Q: What is the target, and where is its site?

A: It is cyanobacterial ClpS, an adapter that delivers substrates to the ATP-dependent Clp protease. The site combines a helical surface with an adjoining loop. Nothing here is measured: the structures are predicted, and each effect is judged by how a model scores the interface.

Q: The target sequence is: MSVETLEKRSTNRKLAPRYRVLLHNDDYNSMEYVVQVLMQTVPSITQPQAVSIMMEAHTNGMALVITCAQEHAEFYCETLKNHGLTSTIEPEE

The starting binder, a nanobody, is: QVQLVESGGGLVQAGGSLRLSCAASGRTSSLKAMGWFRRAPGKEREFVATILLSWDYPFYTDSVKGRFTISRDHAKNTVSLQMNSLRPEDTAVYYCAAALDLRYPQNPEKYDYWGQGTRVTVSA

A model of the two together, with the target as the first chain:
Amino acid sequence: MSVETLEKRSTNRKLAPRYRVLLHNDDYNSMEYVVQVLMQTVPSITQPQAVSIMMEAHTNGMALVITCAQEHAEFYCETLKNHGLTSTIEPEE
Amino acid sequence: QVQLVESGGGLVQAGGSLRLSCAASGRTSSLKAMGWFRRAPGKEREFVATILLSWDYPFYTDSVKGRFTISRDHAKNTVSLQMNSLRPEDTAVYYCAAALDLRYPQNPEKYDYWGQGTRVTVSA
């Protein structure tokens, strides 16, 4: 990895594209399970936040879980899917 | 089996308040939600409010947000609905309901136990 590449990554953190991690409604998992998986997958999410995200997905069809760097968004999305939830990512812009 | 008994209904003037109570008895430990639905004359039952029992998390239909408050008394197995700033359109029979499954807390067909209802009449 070049010195310029390393410096660009370290100095352009704010400018890198960010991704929204979305949770979609599902009719298979209990609400308790959805809340548990959200908290286990995204450590910064508190229990009240996880309940709110779950209920918004249920009521509105989808909810924002977190906005973060692409690598983390891909990890969170894949981890949610591996636990049987329906999740996608999209660019913030 | 779970039995639900409502109380607190009555006649009140617009702008007034009522407090409904629902007492649950029987095998209540498996319940996941308790809430309130209402039926106005000529209409289907509609969701008013529910509380998710695992987290004491309340939900309200849009027309009652800011006016109604659902709360739970853990010691008495009682859920209450404080109804403030009542309007004539709030006139209905109010039913307490309880569910074993949390997937659809706003859908009346997903509630397993129902009370007999308490009438609320709001006069102009």

Numbering runs sequentially along each chain, without an antibody scheme. What does L52D do in the binder's CDR2 loop?

A: Leu52 has no reliable contacts, because the starting design cannot be placed on the target with confidence. Predicted affinity decreases, so leucine stays. The variant's placement is also uncertain, leaving the loss unexplained.

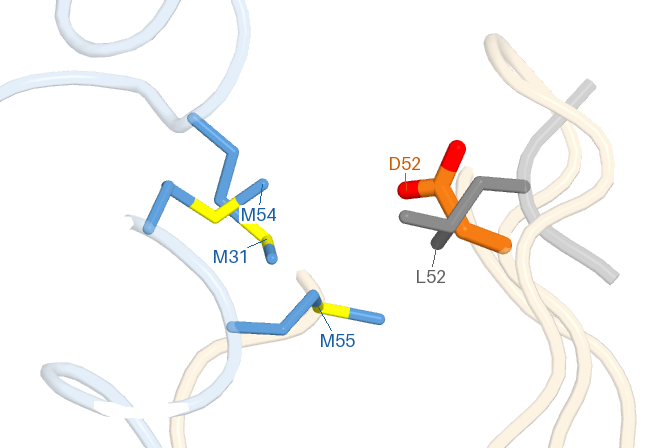
L52D is shown with the old side chain in gray, the new one in orange, and target Met31, Met54 and Met55 in blue. Only one of the repeated predictions is pictured each time, with dashes for its possible hydrogen bonds; the text follows the consensus of the predictions, so the two can differ.

Q: What about W55F, in the same loop?

A: The partners of binder Trp55 are likewise unknown. The substitution is predicted to be neutral, and the pose remains unsettled. The starting sequence is still the working design.

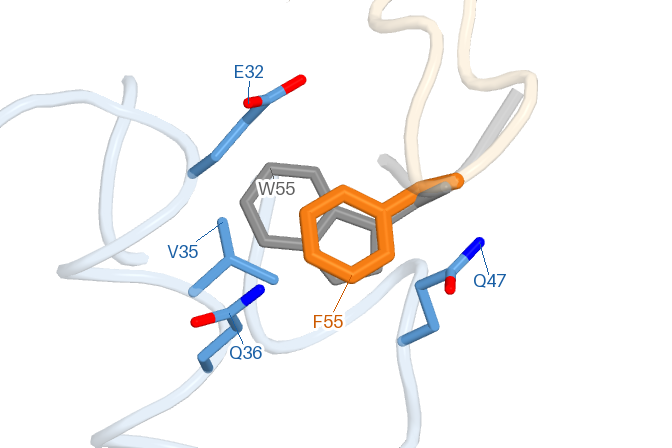
W55F appears near target Glu32, Val35, Gln36 and Gln47, with the old binder overlaid on the new pose.

Q: And L102V, in CDR3?

A: Leu102 has no dependable contacts either. Valine is predicted to improve binding and enters the working design. The binder now has a credible pose, though Val102 only grazes target Met31. Its shorter, beta-branched side chain may help by shaping the loop.

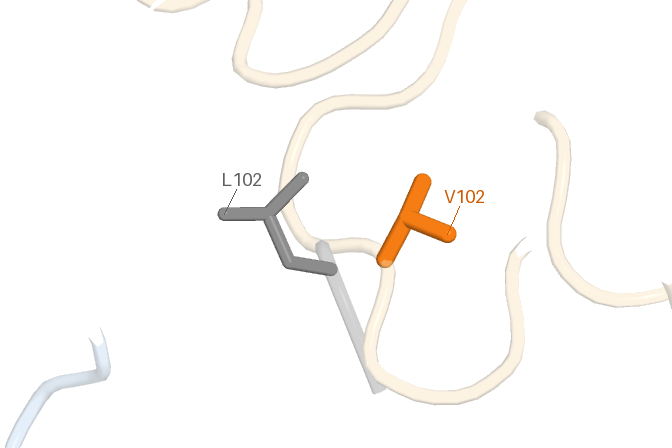
L102V is shown with the old binder overlaid on the new pose and no target residue near enough to draw.

Q: How does S54G/Y57H/P105Q fare?

A: Binder Ser54 hydrogen-bonds to target Glu32, Tyr57 rests against target Pro48, Val51 and Ser52, and Pro105 meets target Met55. Predicted affinity decreases sharply, and the design is dropped. No reliable pose remains. Losing the serine hydroxyl, shrinking the aromatic ring or loosening CDR3 could each contribute.

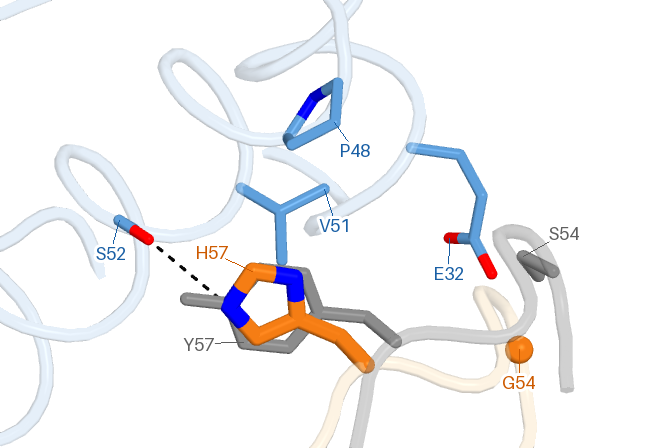
Y57H and S54G are shown with target Glu32, Pro48, Val51 and Ser52.

Q: What does Y57G do alone?

A: It removes the ring lying against target Pro48, Val51 and Ser52. This design is predicted to bind far more weakly, so tyrosine stays. The placement becomes uncertain, suggesting that the ring provides important packing or that glycine makes CDR2 too flexible.

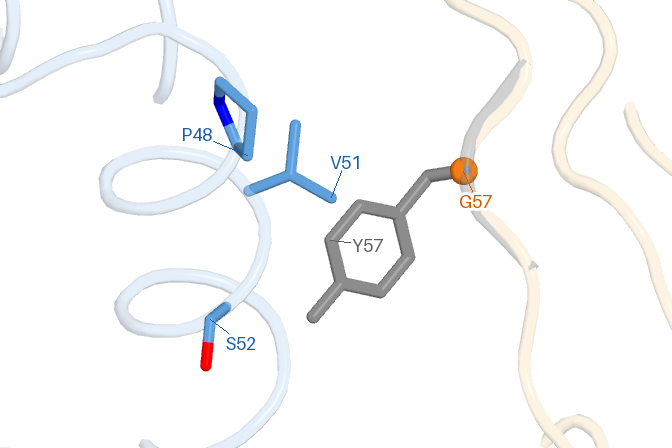
Y57G is overlaid on the earlier design's pose beside target Pro48, Val51 and Ser52.

Q: What happens with R103I, in CDR3?

A: Binder Arg103 touches target Met31 and His58. It hydrogen-bonds to the backbone of target Asp26 and, through its own backbone, to His58. Predicted affinity increases greatly, making this the working design.

Ile103 lies along the target loop at Asp27, Tyr28, Asn29 and Ser30. Elsewhere, binder Lys32 and Ser54 settle against target Glu32, Tyr57 trades target Pro48 and Ser52 for Met55, and binder Leu52 leaves that methionine. A compact, nonpolar side chain probably fits the loop better than long, charged arginine, letting the interface resettle.

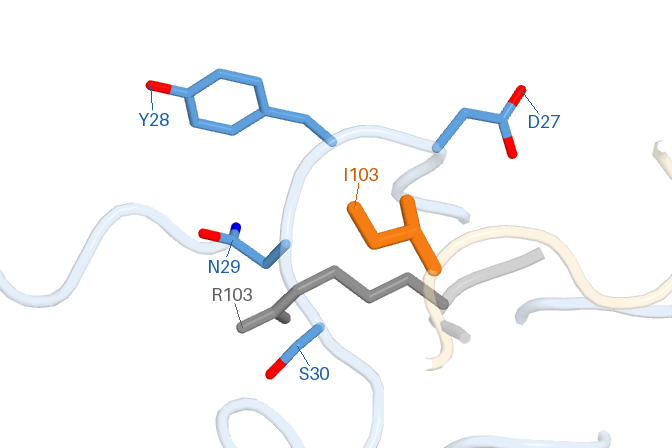
R103I appears with target Asp27, Tyr28, Asn29 and Ser30, with the old binder overlaid on the new pose.

Q: What about W55M/Y57I/I103Q?

A: Binder Trp55 spans target Met31, Glu32, Val35, Gln47, Val51 and Met54. Tyr57 covers target Val51 and Met55, while Ile103 follows the target loop. The combination is predicted to be strongly deleterious and is discarded. It has no trustworthy pose, perhaps because it gives up so much aromatic and nonpolar surface, but no single substitution can be blamed.

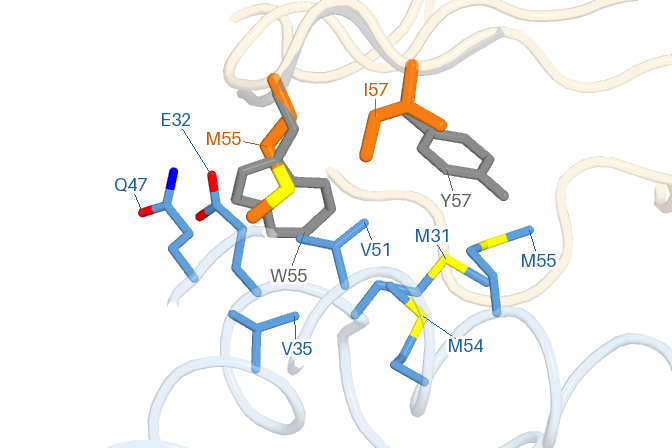
W55M and Y57I are overlaid on the earlier pose with target Met31, Glu32, Val35, Gln47, Val51, Met54 and Met55.

Q: And K32N/W55V/P105R?

A: Lys32, in CDR1, forms a salt bridge with target Glu32. Binder Trp55 covers the largely hydrophobic helical patch, and Pro105 touches target Met31 and His58. This design is far inferior by the score and is set aside. Its placement is unresolved. Plausibly, asparagine cannot replace the charge, valine is too small, or arginine disturbs CDR3.

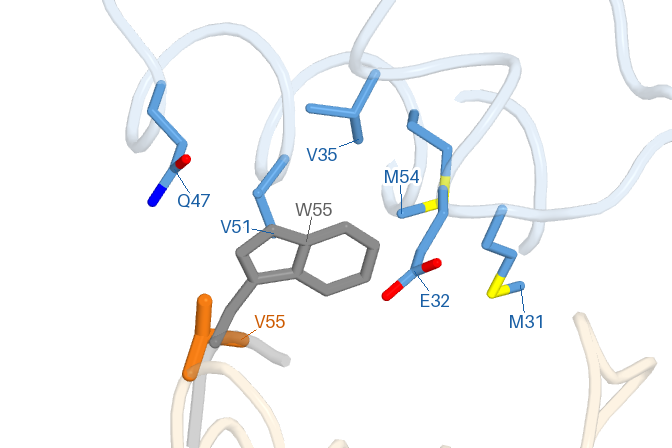
W55V is overlaid on the earlier pose with target Met31, Glu32, Val35, Gln47, Val51 and Met54.

Q: What does S54T do?

A: Binder Ser54 sits against target Glu32 and hydrogen-bonds to it. Predicted affinity is essentially unchanged, so serine stays. Threonine keeps both interactions, probably because it also offers a hydroxyl. Target Ser30 gains a hydrogen bond from binder Asp101 and loses contact with binder Ile103.

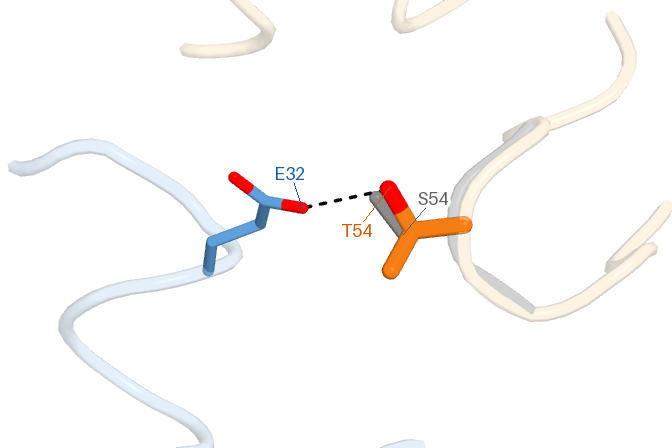
S54T is shown beside target Glu32.

Q: How does K32R/Q106E/K110R compare?

A: Binder Lys32 lies against target Glu32 in a salt bridge. In CDR3, Gln106 touches and hydrogen-bonds to target His58, while Lys110 has no consistent partner. The set is predicted to be beneficial, and all three join the working design.

Arg32 keeps the salt bridge without the close packing, Glu106 keeps both interactions with His58, and Arg110 brushes target Asp27. Glutamate may be a stronger hydrogen-bond acceptor, and arginine may suit the nearby aspartate, but the contacts change little and credit cannot be assigned.

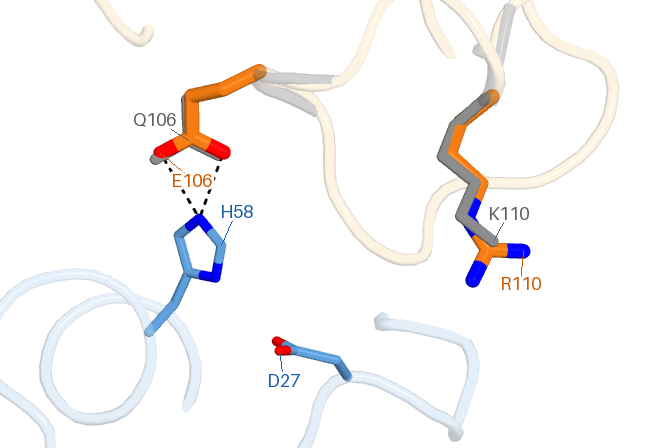
Q106E and K110R are shown with target Asp27 and His58.

Q: What about S54D/W55F/Y57F?

A: Binder Ser54 bonds to target Glu32, while Trp55 and Tyr57 cover the helical patch. The substitutions are predicted to impair binding severely and are not kept. No convincing pose emerges. Aspartate could repel Glu32, and the phenylalanines give up ring area or a hydroxyl, but these effects cannot be separated.

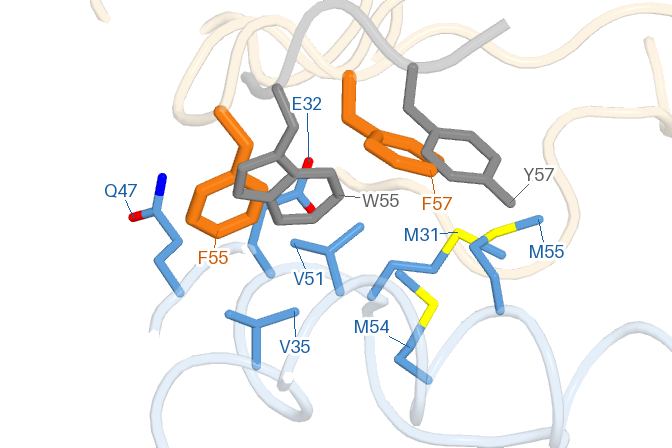
W55F and Y57F appear with target Met31, Glu32, Val35, Gln47, Val51, Met54 and Met55.

Q: What if V102L restores the original leucine?

A: Binder Val102 nestles against target Met31, and their backbones share a hydrogen bond. Predicted affinity decreases steeply, so valine stays. Leucine keeps the bond but loses the packing. Binder Trp55 also loses Met31 and Ser54 fits less closely against target Glu32, although binder Leu52 reaches Met31 and Asp101 bonds to target Ser30. The longer side chain seems to disturb the surrounding fit.

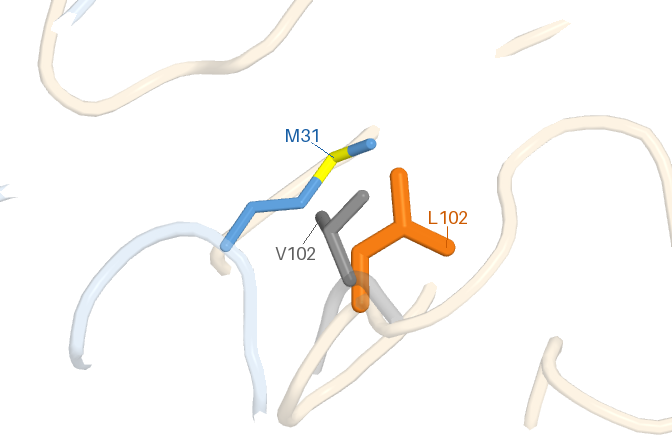
V102L is shown beside target Met31.

Q: And R32D/W55R/F59Y?

A: Binder Arg32 pairs with target Glu32, Trp55 covers the hydrophobic patch, and Phe59 in CDR2 contacts target Met55, His58 and Thr59. This design is predicted to bind much more weakly and is dropped. Its pose is uncertain. Possible causes include an acid facing Glu32 and a charge on the nonpolar patch.

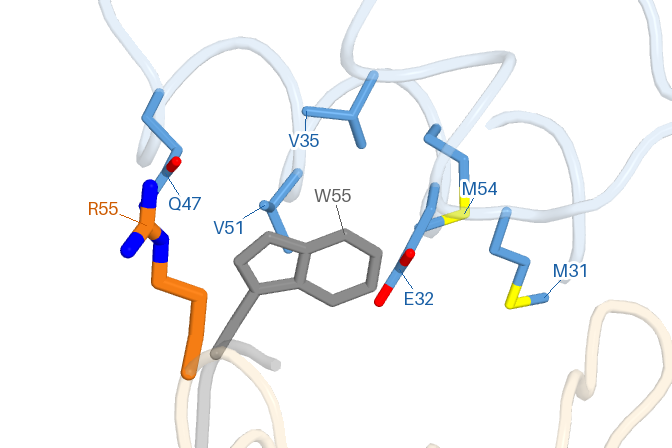
W55R is overlaid on the earlier pose with target Met31, Glu32, Val35, Gln47, Val51 and Met54.

Q: How does R32K/V102L/I103Y fare?

A: Binder Arg32 pairs with target Glu32, Val102 holds target Met31, and Ile103 lines the target loop. The result is far inferior by the score, so the working design stands.

Lys32 keeps the salt bridge, and Leu102 keeps the backbone bond while touching Met31 and Glu32. Tyr103 meets target Asn29 and Ser30 but misses Asp27 and Tyr28, and binder Phe59 loses target His58. Leucine is a suspect given its effect alone, and the bulky tyrosine may add to the loss.

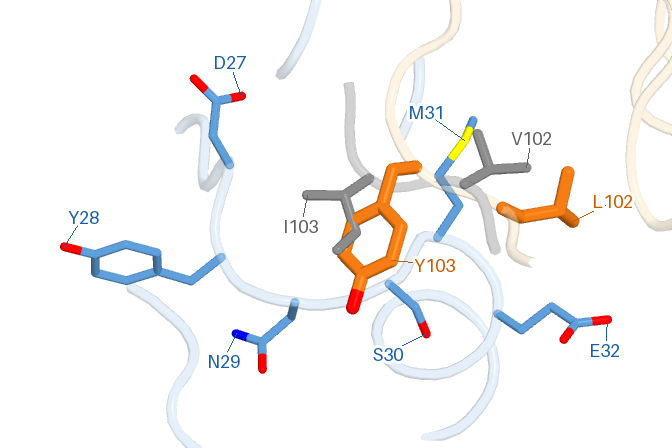
I103Y and V102L appear with target Asp27, Tyr28, Asn29, Ser30, Met31 and Glu32.

Q: What happens with F59Y/E106Y/R110Y?

A: Binder Phe59 contacts target Met55, His58 and Thr59, Glu106 hydrogen-bonds to that histidine, and Arg110 skims target Asp27. The set is predicted to be highly deleterious and is discarded.

Tyr59 retains only Met55, Tyr106 hardly reaches His58, and Tyr110 still skims Asp27. Binder Leu52 gains target Met31. The weakened hold around His58 is the likeliest explanation.

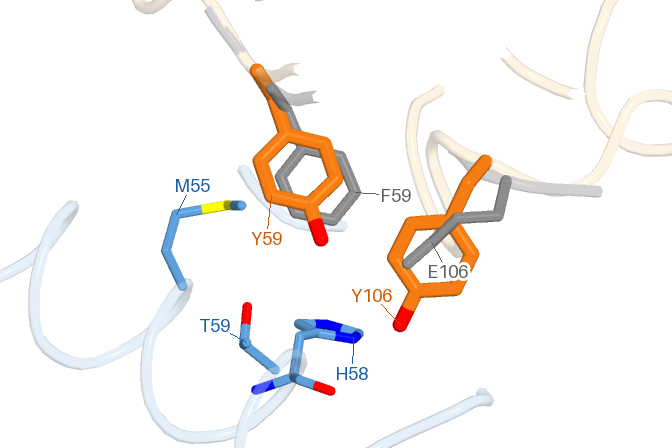
F59Y and E106Y are shown with target Met55, His58 and Thr59.

Q: What does I103V do?

A: Binder Ile103 runs along target Asp27 through Ser30. The substitution is predicted to be neutral, and isoleucine stays. Valine loses Ser30 but keeps the rest, while binder Tyr104 loses Asp27. A smaller beta-branched side chain apparently suffices.

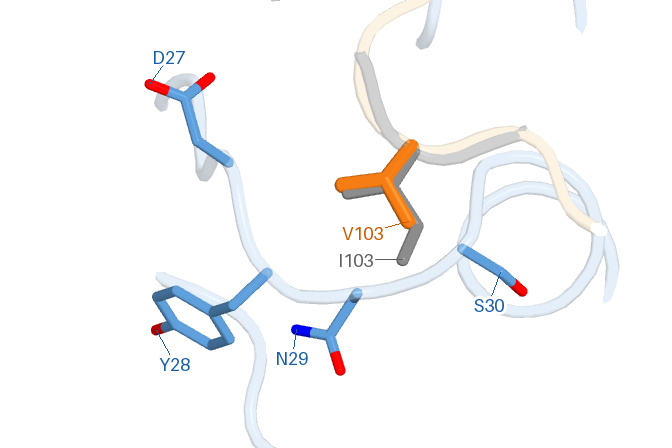
I103V appears with target Asp27, Tyr28, Asn29 and Ser30.

Q: And W55F/I103R/Y104S?

A: Binder Trp55 covers the helical patch, Ile103 lines the loop, and Tyr104 touches target Asp27 and His58. Predicted affinity decreases, so none is kept.

Phe55 covers most of the patch but misses target Met54. Arg103 bonds to the backbone of target Tyr28 but rests only against Asn29, and Ser104 scarcely meets His58. That histidine gains binder Pro105 and loses binder Phe59. Reduced packing probably outweighs the new bond, though each substitution's share is unknown.

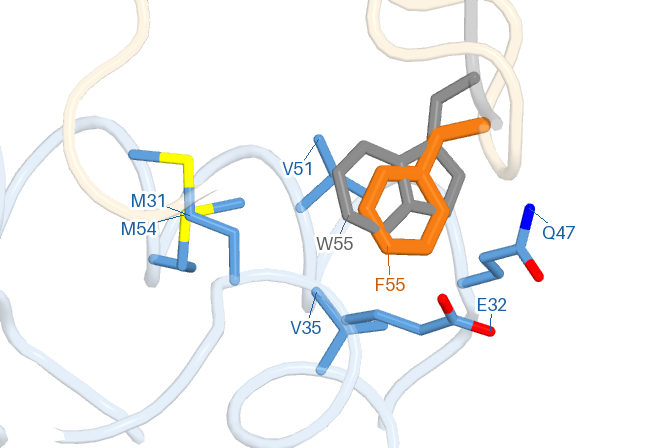
W55F is shown with target Met31, Glu32, Val35, Gln47, Val51 and Met54.

Q: Which design is best overall?

A: The one carrying K32R/L102V/R103I/Q106E/K110R. It is predicted to bind far more tightly than the start, with a confidently modelled interface. Its sequence is: QVQLVESGGGLVQAGGSLRLSCAASGRTSSLRAMGWFRRAPGKEREFVATILLSWDYPFYTDSVKGRFTISRDHAKNTVSLQMNSLRPEDTAVYYCAAALDVIYPENPERYDYWGQGTRVTVSA

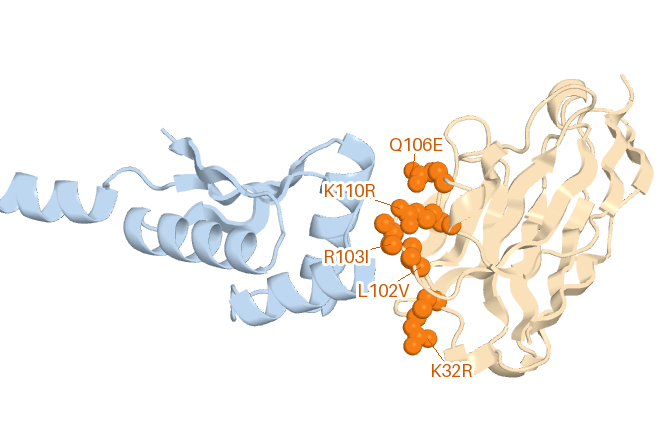
The final complex shows the target in pale blue and the binder in pale orange, with side chains that differ from the start as orange spheres.

Q: What does this target want from a binder?

A: In CDR3, the predictions favor compact, beta-branched side chains: valine at 102, against target Met31 with a backbone hydrogen bond, and isoleucine or valine at 103, along the target loop. In CDR2, they favor aromatic Trp55, Tyr57 and Phe59 over the methionine-rich helical surface.

Target Glu32 is best matched by a positive charge at binder position 32 and a small hydroxyl side chain at 54. Target His58 takes a hydrogen-bond partner at binder position 106 and packing from binder Tyr104, while neighbouring Pro105 meets target Met31.

Single substitutions argue against leucine at binder position 102, arginine at 103, glycine at 57 and, in the starting design, aspartate at 52. More tentatively, since the evidence comes from combined substitutions, the predictions disfavor replacing Trp55 once the pose is established, placing acids opposite target Glu32, and giving up contacts around target His58.